# Mutating a minibinder against the ATP synthase delta subunit

The target is mitochondrial ATP synthase F(1) complex subunit delta from Percomorphaceae.

Target sequence: MMAARFLRRTVPLFRSVRSYAEAASGAPQMSFTFASPTQVFFKEASVKQVDVPTLTGAFGILPAHVPTLQVLRPGVVTVFSDDGSSTKYFVSSGSVTVNVDSSVQLLAEEAVPLDQLDVAAAKANLEKAQADLAGTTDEAARAEVQISIEANEAIVKALE

Starting binder: SSSGEALEREVEAADEALFAEIERLVARATGGRPSPEIRRRLRRTRELAELEYRFVLRQPGLPEAQAAAYRETWPILVEQRRRFWRVFLRANQ

Backbone model:
Amino acid sequence: MMAARFLRRTVPLFRSVRSYAEAASGAPQMSFTFASPTQVFFKEASVKQVDVPTLTGAFGILPAHVPTLQVLRPGVVTVFSDDGSSTKYFVSSGSVTVNVDSSVQLLAEEAVPLDQLDVAAAKANLEKAQADLAGTTDEAARAEVQISIEANEAIVKALE
Amino acid sequence: SSSGEALEREVEAADEALFAEIERLVARATGGRPSPEIRRRLRRTRELAELEYRFVLRQPGLPEAQAAAYRETWPILVEQRRRFWRVFLRANQ
Repeated sequence: MMAARFLRRTVPLFRSVRSYAEAASGAPQMSFTFASPTQVFFKEASVKQVDVPTLTGAFGILPAHVPTLQVLRPGVVTVFSDDGSSTKYFVSSGSVTVNVDSSVQLLAEEAVPLDQLDVAAAKANLEKAQADLAGTTDEAARAEVQISIEANEAIVKALE
Repeated sequence: SSSGEALEREVEAADEALFAEIERLVARATGGRPSPEIRRRLRRTRELAELEYRFVLRQPGLPEAQAAAYRETWPILVEQRRRFWRVFLRANQ
């Protein structure tokens, strides 16, 4: 009797998990740092993707993204973790830098987890800032009021 | 490269001028006695600003596209930080 040498040929050798070489050739991991002057949210953490709001538009950062520097605008940052979960943060202003070594630094003047925001306060602040703009003629003061309008509009939009 | 070094010196000078201005605003707003929280925030803000431009501008083989992007964006970042500090100090009066 030929011993069933099935272990080489008859066992489903389509163990596709092991022979899926294309899955093993995934992109490099992103080393992500996200901080404000008051808090560090991520420090050199491995993440899948980060979506950022910038002056030129919102865009997603993946591992092996080309080097870039962008200016943040008020809006929502979304961090997609390797486990498939995501977390959302409101940022006011700052920068995002992607370096040649695939490290990413997101440095914000203010950042808070999205679930800590008070939409009613943001709506009230927006109304006050809009009224203040109508009565403000100094160019520097108007610019400061416009910053407040933009930030509070972005908070209200993010929580709709 | 000599263009990267010139950009770094330009950014560094503007950054120093900005933080000198912020320190004057803080002194005016606090009567020369900023709270420990304001002092810590100012120190951390300066550290993060220096980290950003040193990380970008001193990397080996700075990509031309990143240098060009930085040259266009750093004046915007300076202005945003100036305006943030004016609003922040007013809110803490």

All structures and binding effects here are computed, not measured.

## Helix 3 and its neighbours

Predicted affinity after I76V+R83V+F84Y stands below that of the starting binder, our current lead. The binder's Val76 still meets target Val71, Val83 touches target Glu144 as well as Ile147, and Tyr84 adds a hydrogen bond to target Glu110. Binder Thr73 moves from target Val71 to Leu69. These contacts don't explain the drop, and the starting binder stays the lead.

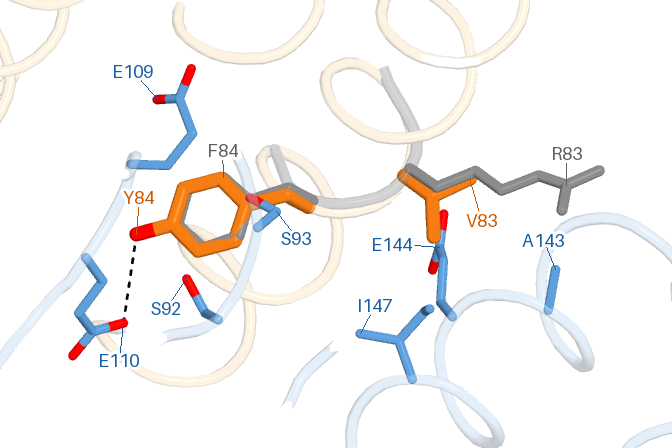
F84Y and R83V near target Glu109, Glu110, Glu144 and Ile147, with the old binder laid onto the new pose (old side chains gray, new ones orange, target residues blue). These views use one predicted model apiece and draw its polar contacts as dashes; the text goes by what most predictions agree on, which may be fewer bonds.

With V56M+Q80S in place, modelled binding falls. The binder's Met56 meets target Leu69 where Val56 met Thr97, and the short Ser80 gives up Gln80's hydrogen bond to the backbone of target Leu72. The pose shifts, and binder Gln66 loses its bond to the target Val98 backbone. Either mutation could be responsible, and the mutant is set aside.

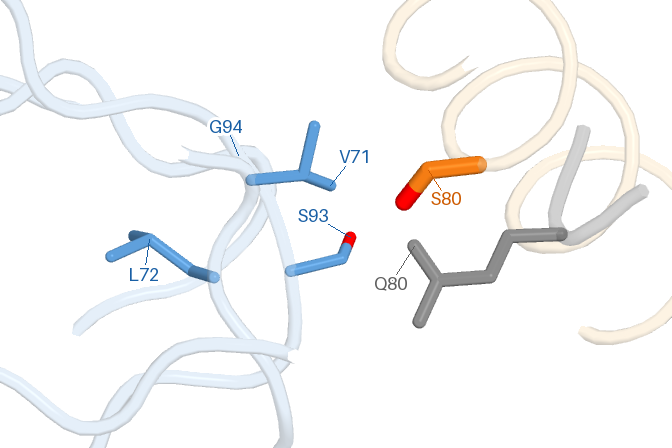
Q80S beside target Val71, Leu72, Ser93 and Gly94.

So here's the deal with R86A+R90D: it is predicted to bind worse, and its position on the target is uncertain. In the lead, binder Arg86 only grazes target Glu144, while Arg90 forms a salt bridge with it. Aspartate would replace that attraction with like charges, a plausible reason for the loss.

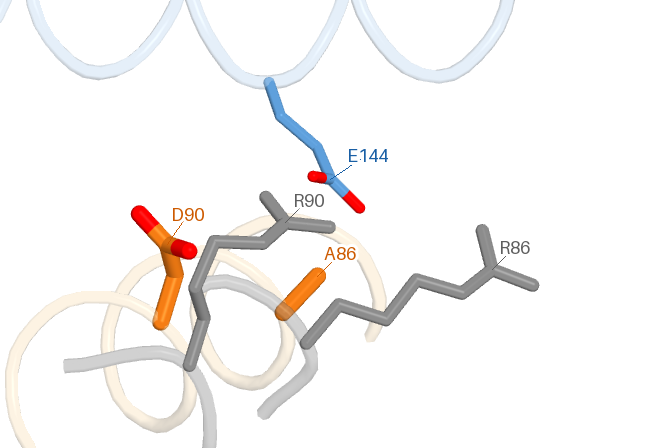
R86A and R90D with target Glu144.

## The target's Pro37 loop and nearby strands

R44K+P63F leaves the binder's predicted hold much looser than the current lead's. Binder Arg44 normally rests against target Pro37, and Pro63 against target Val100. Lysine keeps the charge but lacks arginine's flat end, while phenylalanine adds bulk and removes proline's restraint on the binder loop. With no reliable placement, I can't say which matters more.

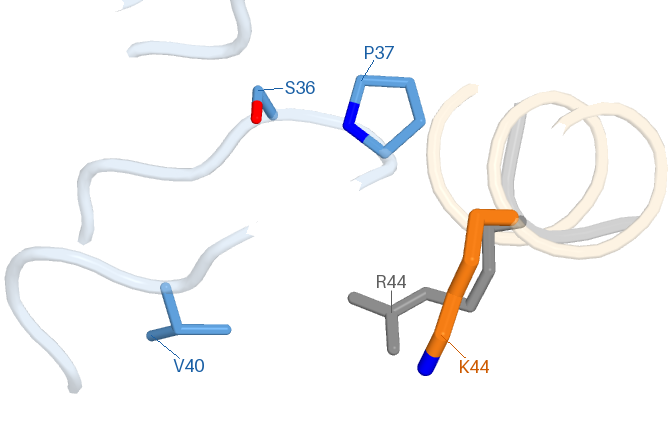
R44K near target Ser36, Pro37 and Val40, with the mutant laid onto the earlier design's pose.

The model's output for L77F+R90F is badly impaired binding, without a trustworthy docking arrangement. The lead's Leu77 sits against target Val71 and Ser95, where a rigid ring may not fit. Binder Phe90 also cannot form the salt bridge to target Glu144.

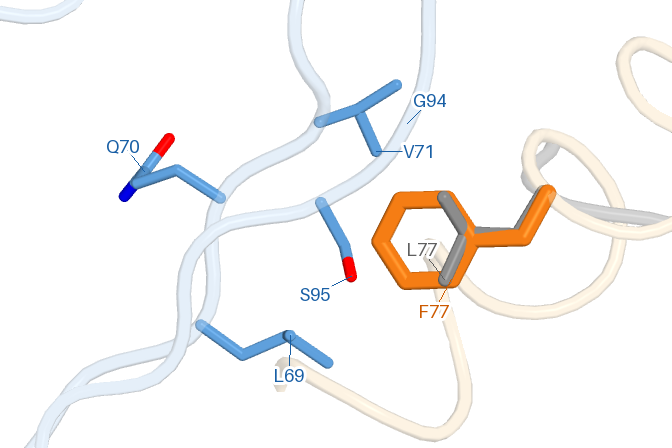
L77F near target Leu69, Val71, Gly94 and Ser95, with the mutant laid onto the earlier design's pose.

Next is the binder carrying L48K+Q66F+R83L, which is expected to underperform the current lead by a wide margin. Its placement is unresolved. Binder Lys48 would put a charge where leucine covers target Ser36 and Pro37, and Phe66 cannot replace glutamine's hydrogen bond to the target Val98 backbone. Leucine at binder position 83 seems a reasonable partner for target Ile147, though its effect isn't separated here.

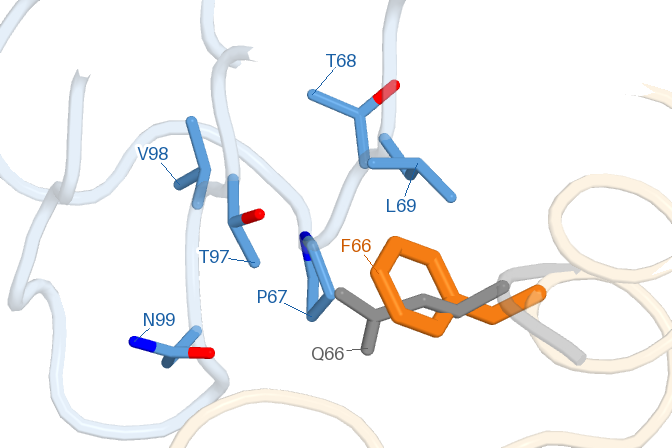
Q66F near target Pro67, Thr68, Leu69 and Val98.

Computed affinity after R44W+Y70I+L77Y stands far below the current lead's, and the complex is poorly defined. The binder contacts at stake are Arg44 with target Pro37, Tyr70 with target Leu69, and Leu77 with target Val71 and Ser95. This second aromatic at position 77 fits the idea of limited room, but the other mutations could do just as much damage.

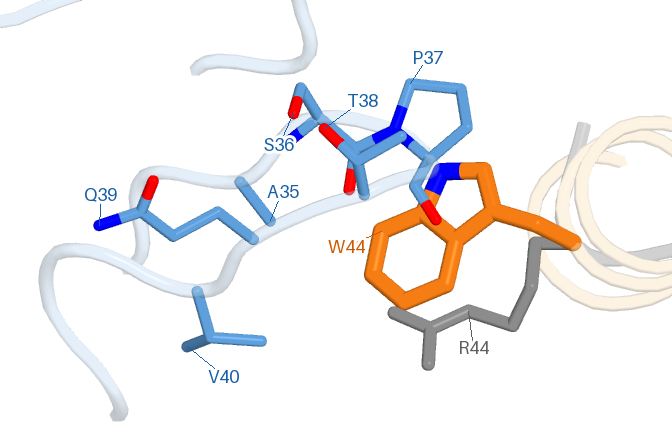
R44W beside target Ser36, Pro37 and Thr38, with the mutant laid onto the earlier design's pose.

With T45K+F55L+F84H in place, predicted binding falls. Binder Thr45 only brushes target Pro37 and Glu109, so lysine might look like a way to reach that acid. But the mutant also shrinks binder Phe55, which touches target Gln105, and puts a smaller, more polar ring in place of Phe84 against target Glu109 and Glu110. No dependable pose emerges to show whether the lysine reaches.

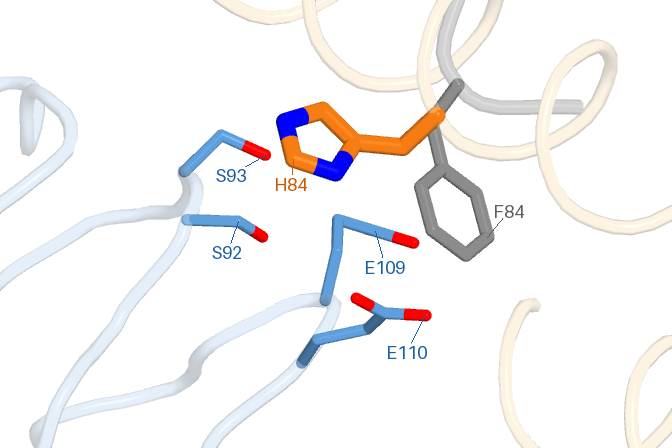
F84H near target Ser92, Ser93, Glu109 and Glu110, with the mutant laid onto the earlier design's pose.

The R44A+F55M+R86Q mutant is predicted to bind the target worse, again with uncertain placement. On the binder, Ala44 removes most of the side chain that meets target Pro37, Met55 replaces the ring against target Gln105, and Gln86 removes a positive charge near target Glu144. Each could cost something. The starting binder remains the lead.

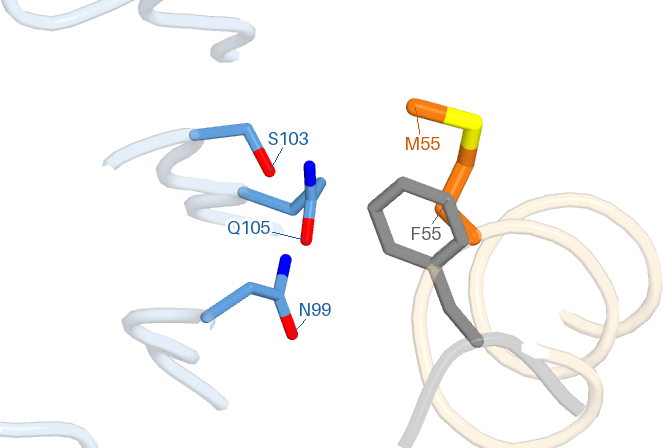
F55M near target Asn99, Ser103 and Gln105.

## Position 48 and the middle of the interface

L48M+Y53R+Q80S leaves the modelled hold on the target tighter than the current lead's. Binder Met48 keeps leucine's contacts with target Ser36 and Pro37 and also reaches Leu107, plausibly because it is longer and more flexible. Binder position 53 has no steady target contact before or after, and Ser80 again gives up the bond to target Leu72.

Elsewhere, binder Arg44 gains a hydrogen bond to the target Pro37 backbone, and binder Thr73 and Trp74 settle against target Leu69. Lost are the binder's contacts from Pro63 to target Val100, Gln66 to target Val98 and Thr73 to target Val71. Met48 is an appealing explanation, but nothing isolates it. All three mutations carry forward in the new lead.

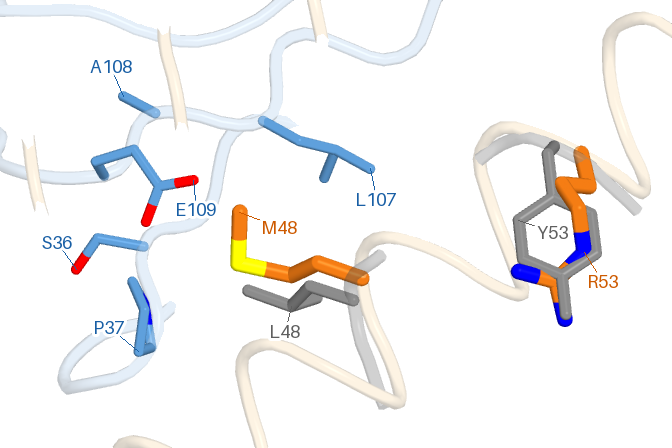
L48M and Y53R, with target Ser36, Pro37, Leu107 and Glu109.

For Q59R+Q66M+Y70D, the model reports impaired binding. In the current lead, binder Gln59 hydrogen-bonds to target Asn99 and lies against Val100, whereas Arg59 merely skims target Pro67. Binder Asp70 loses most of tyrosine's contact with target Thr68 and Leu69, and binder Trp74 leaves Leu69 too. The gains, including binder Met66 against target Pro67, apparently don't compensate, so the lead is unchanged.

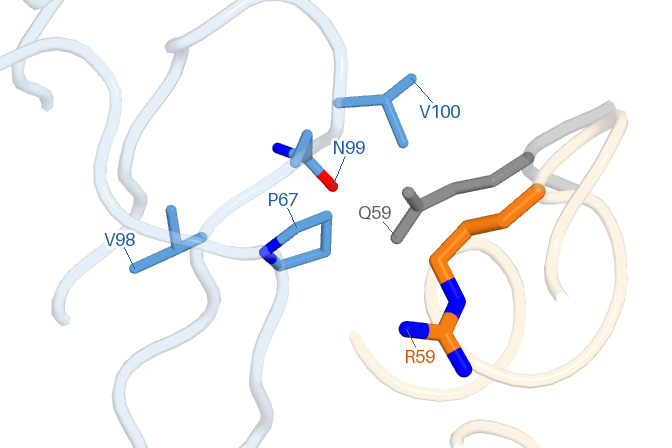
Q59R near target Pro67, Val98, Asn99 and Val100.

Here is the binder with M48N+T73V+F84N, which is predicted to fall far short of the current lead and cannot be placed reliably. Short, polar asparagines replace binder Met48 and Phe84, probably leaving target Pro37, Leu107 and the Glu109 loop less well covered. Binder Val73 keeps roughly threonine's shape beside target Leu69, making it the less obvious suspect.

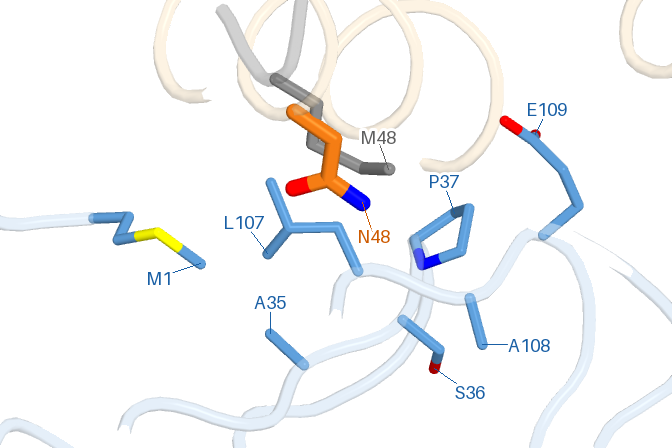
M48N near target Ser36, Pro37 and Leu107.

Expected affinity after M48I+Y70E+F84M stands far below the current lead's, with no settled binding geometry. Binder Ile48 is still hydrophobic, but it branches near the backbone and may not reach target Leu107. The binder also loses its rings at position 70, against target Thr68 and Leu69, and position 84, against target Glu109 and Glu110.

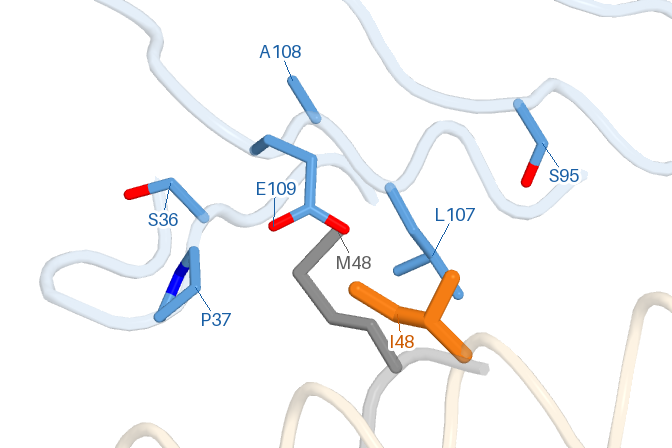
M48I near target Ser36, Pro37, Ser95 and Leu107.

With F55Y+Y70L+F84L in place, computed binding falls sharply and the docking is uncertain. Binder Tyr55 adds a hydroxyl near target Gln105, while leucines replace the rings at binder positions 70 and 84. Taken with the earlier mutants, this suggests that greasiness alone is insufficient at those sites and that a broad, flat face may matter.

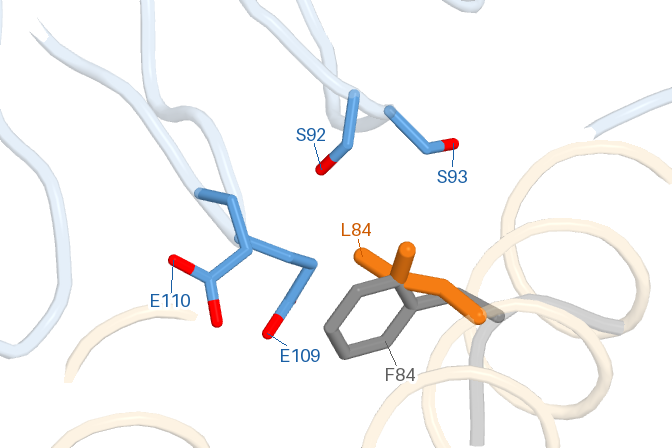
F84L near target Ser92, Ser93, Glu109 and Glu110.

## Polar contacts and the interface rim

Here's how E52Y+R81Q+V87S comes out: it is predicted to bind much worse, with no convincing placement. The lead's Glu52 hydrogen-bonds to target Ser95 and touches Leu107, a spot tyrosine may crowd. Binder Gln81 cannot keep arginine's salt bridge to target Glu109, and Ser87 offers less surface than valine to target Glu144.

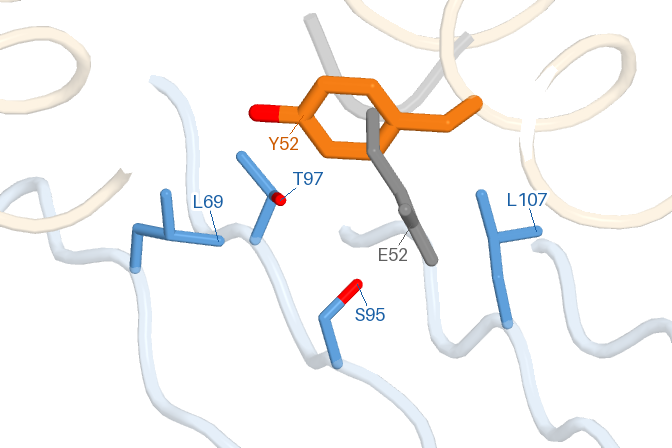
E52Y near target Leu69, Ser95, Thr97 and Leu107.

Q66T+I76A leaves the predicted hold tighter than the current lead's. Binder Thr66 only grazes target Pro67, as glutamine did, and Ala76 trades isoleucine's contact with target Val71 for a light touch on Leu55 and Val71. The gains appear elsewhere: binder Thr45 hydrogen-bonds to target Glu109, and binder Tyr70 to the target Thr68 backbone.

Smaller side chains may let the binder seat better. However, I76V was part of a weaker mutant, so trimming position 76 is no guarantee. Both mutations carry forward in the new lead.

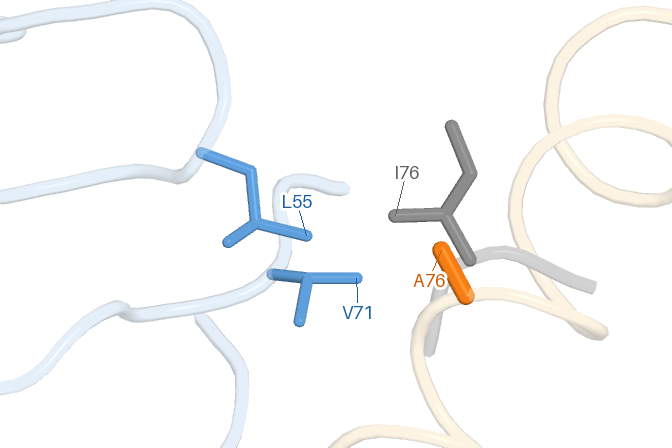
I76A beside target Leu55 and Val71.

The model's verdict on M48F+V56I+N92R is severely impaired binding, with the pose in doubt. Binder Phe48 may be too bulky and rigid for methionine's place among target Ser36, Pro37 and Leu107. Binder Ile56 also enlarges the valine that meets target Thr97, while the replaced Asn92 has no steady target contact. The lead stays as it is.

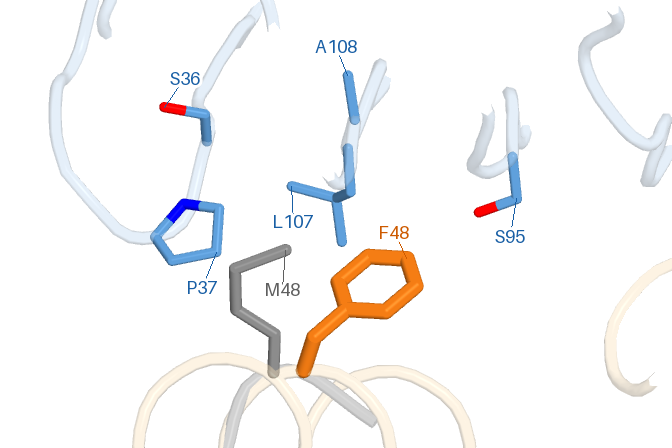
M48F near target Ser36, Pro37 and Leu107, with the mutant laid onto the earlier design's pose.

Consider the binder carrying E52Q+P63M+R83L, which is predicted to greatly underperform the current lead. Binder Gln52 keeps the bond to target Ser95 and the contact with Leu107, and Leu83 still meets target Ile147. Binder Met63 loses only proline's faint touch on target Val100. The contacts don't explain so large a drop, though lost charges or a floppier loop might contribute.

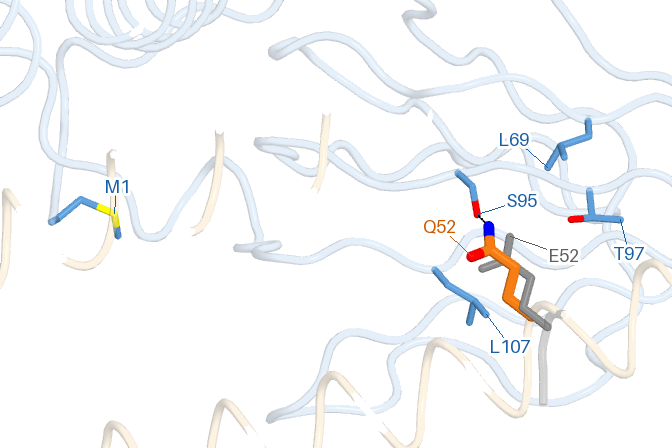
E52Q near target Leu69, Ser95, Thr97 and Leu107.

## What this target wants from a binder

The best design overall carries L48M+Y53R+Q66T+I76A+Q80S. It is predicted to bind far better than the starting binder, and its interface is modelled with confidence.

Final binder: SSSGEALEREVEAADEALFAEIERLVARATGGRPSPEIRRRLRRTREMAELERRFVLRQPGLPEATAAAYRETWPALVESRRRFWRVFLRANQ

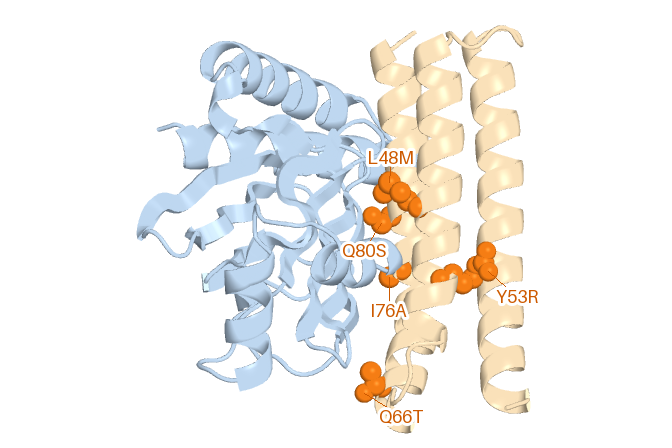
The whole final complex, with the target pale blue, the binder pale orange and side chains that differ from the start as orange spheres.

Every mutant combines mutations, so these preferences are inferences. On binder helix 2, the predictions favor a flexible hydrophobe like Met48 against target Ser36, Pro37 and Leu107. They also favor keeping binder Arg44 at target Pro37, Glu52 at target Ser95 and Val56 at target Thr97, with Gln59 in the following loop bonding to target Asn99 and Val100.

On helix 3, they favor aromatic binder residues: Tyr70 at target Thr68 and Leu69, supported by Trp74, and Phe84 at target Ser92, Glu109 and Glu110. Binder Leu77 suits the space by target Ser95, and Arg83 lies against target Ile147. Positive charge complements the target's acids, with binder Arg81 pairing with Glu109 and Arg90 with Glu144. Small side chains are accommodated at binder positions 66, 76 and 80.

The predictions argue against polar, beta-branched or aromatic residues at binder position 48, rings at 77, replacing Tyr70 or Phe84, and removing either salt bridge. Changes to Pro63 and Arg83 also appear only in mutants with weaker predicted binding, even when the visible contacts hardly change.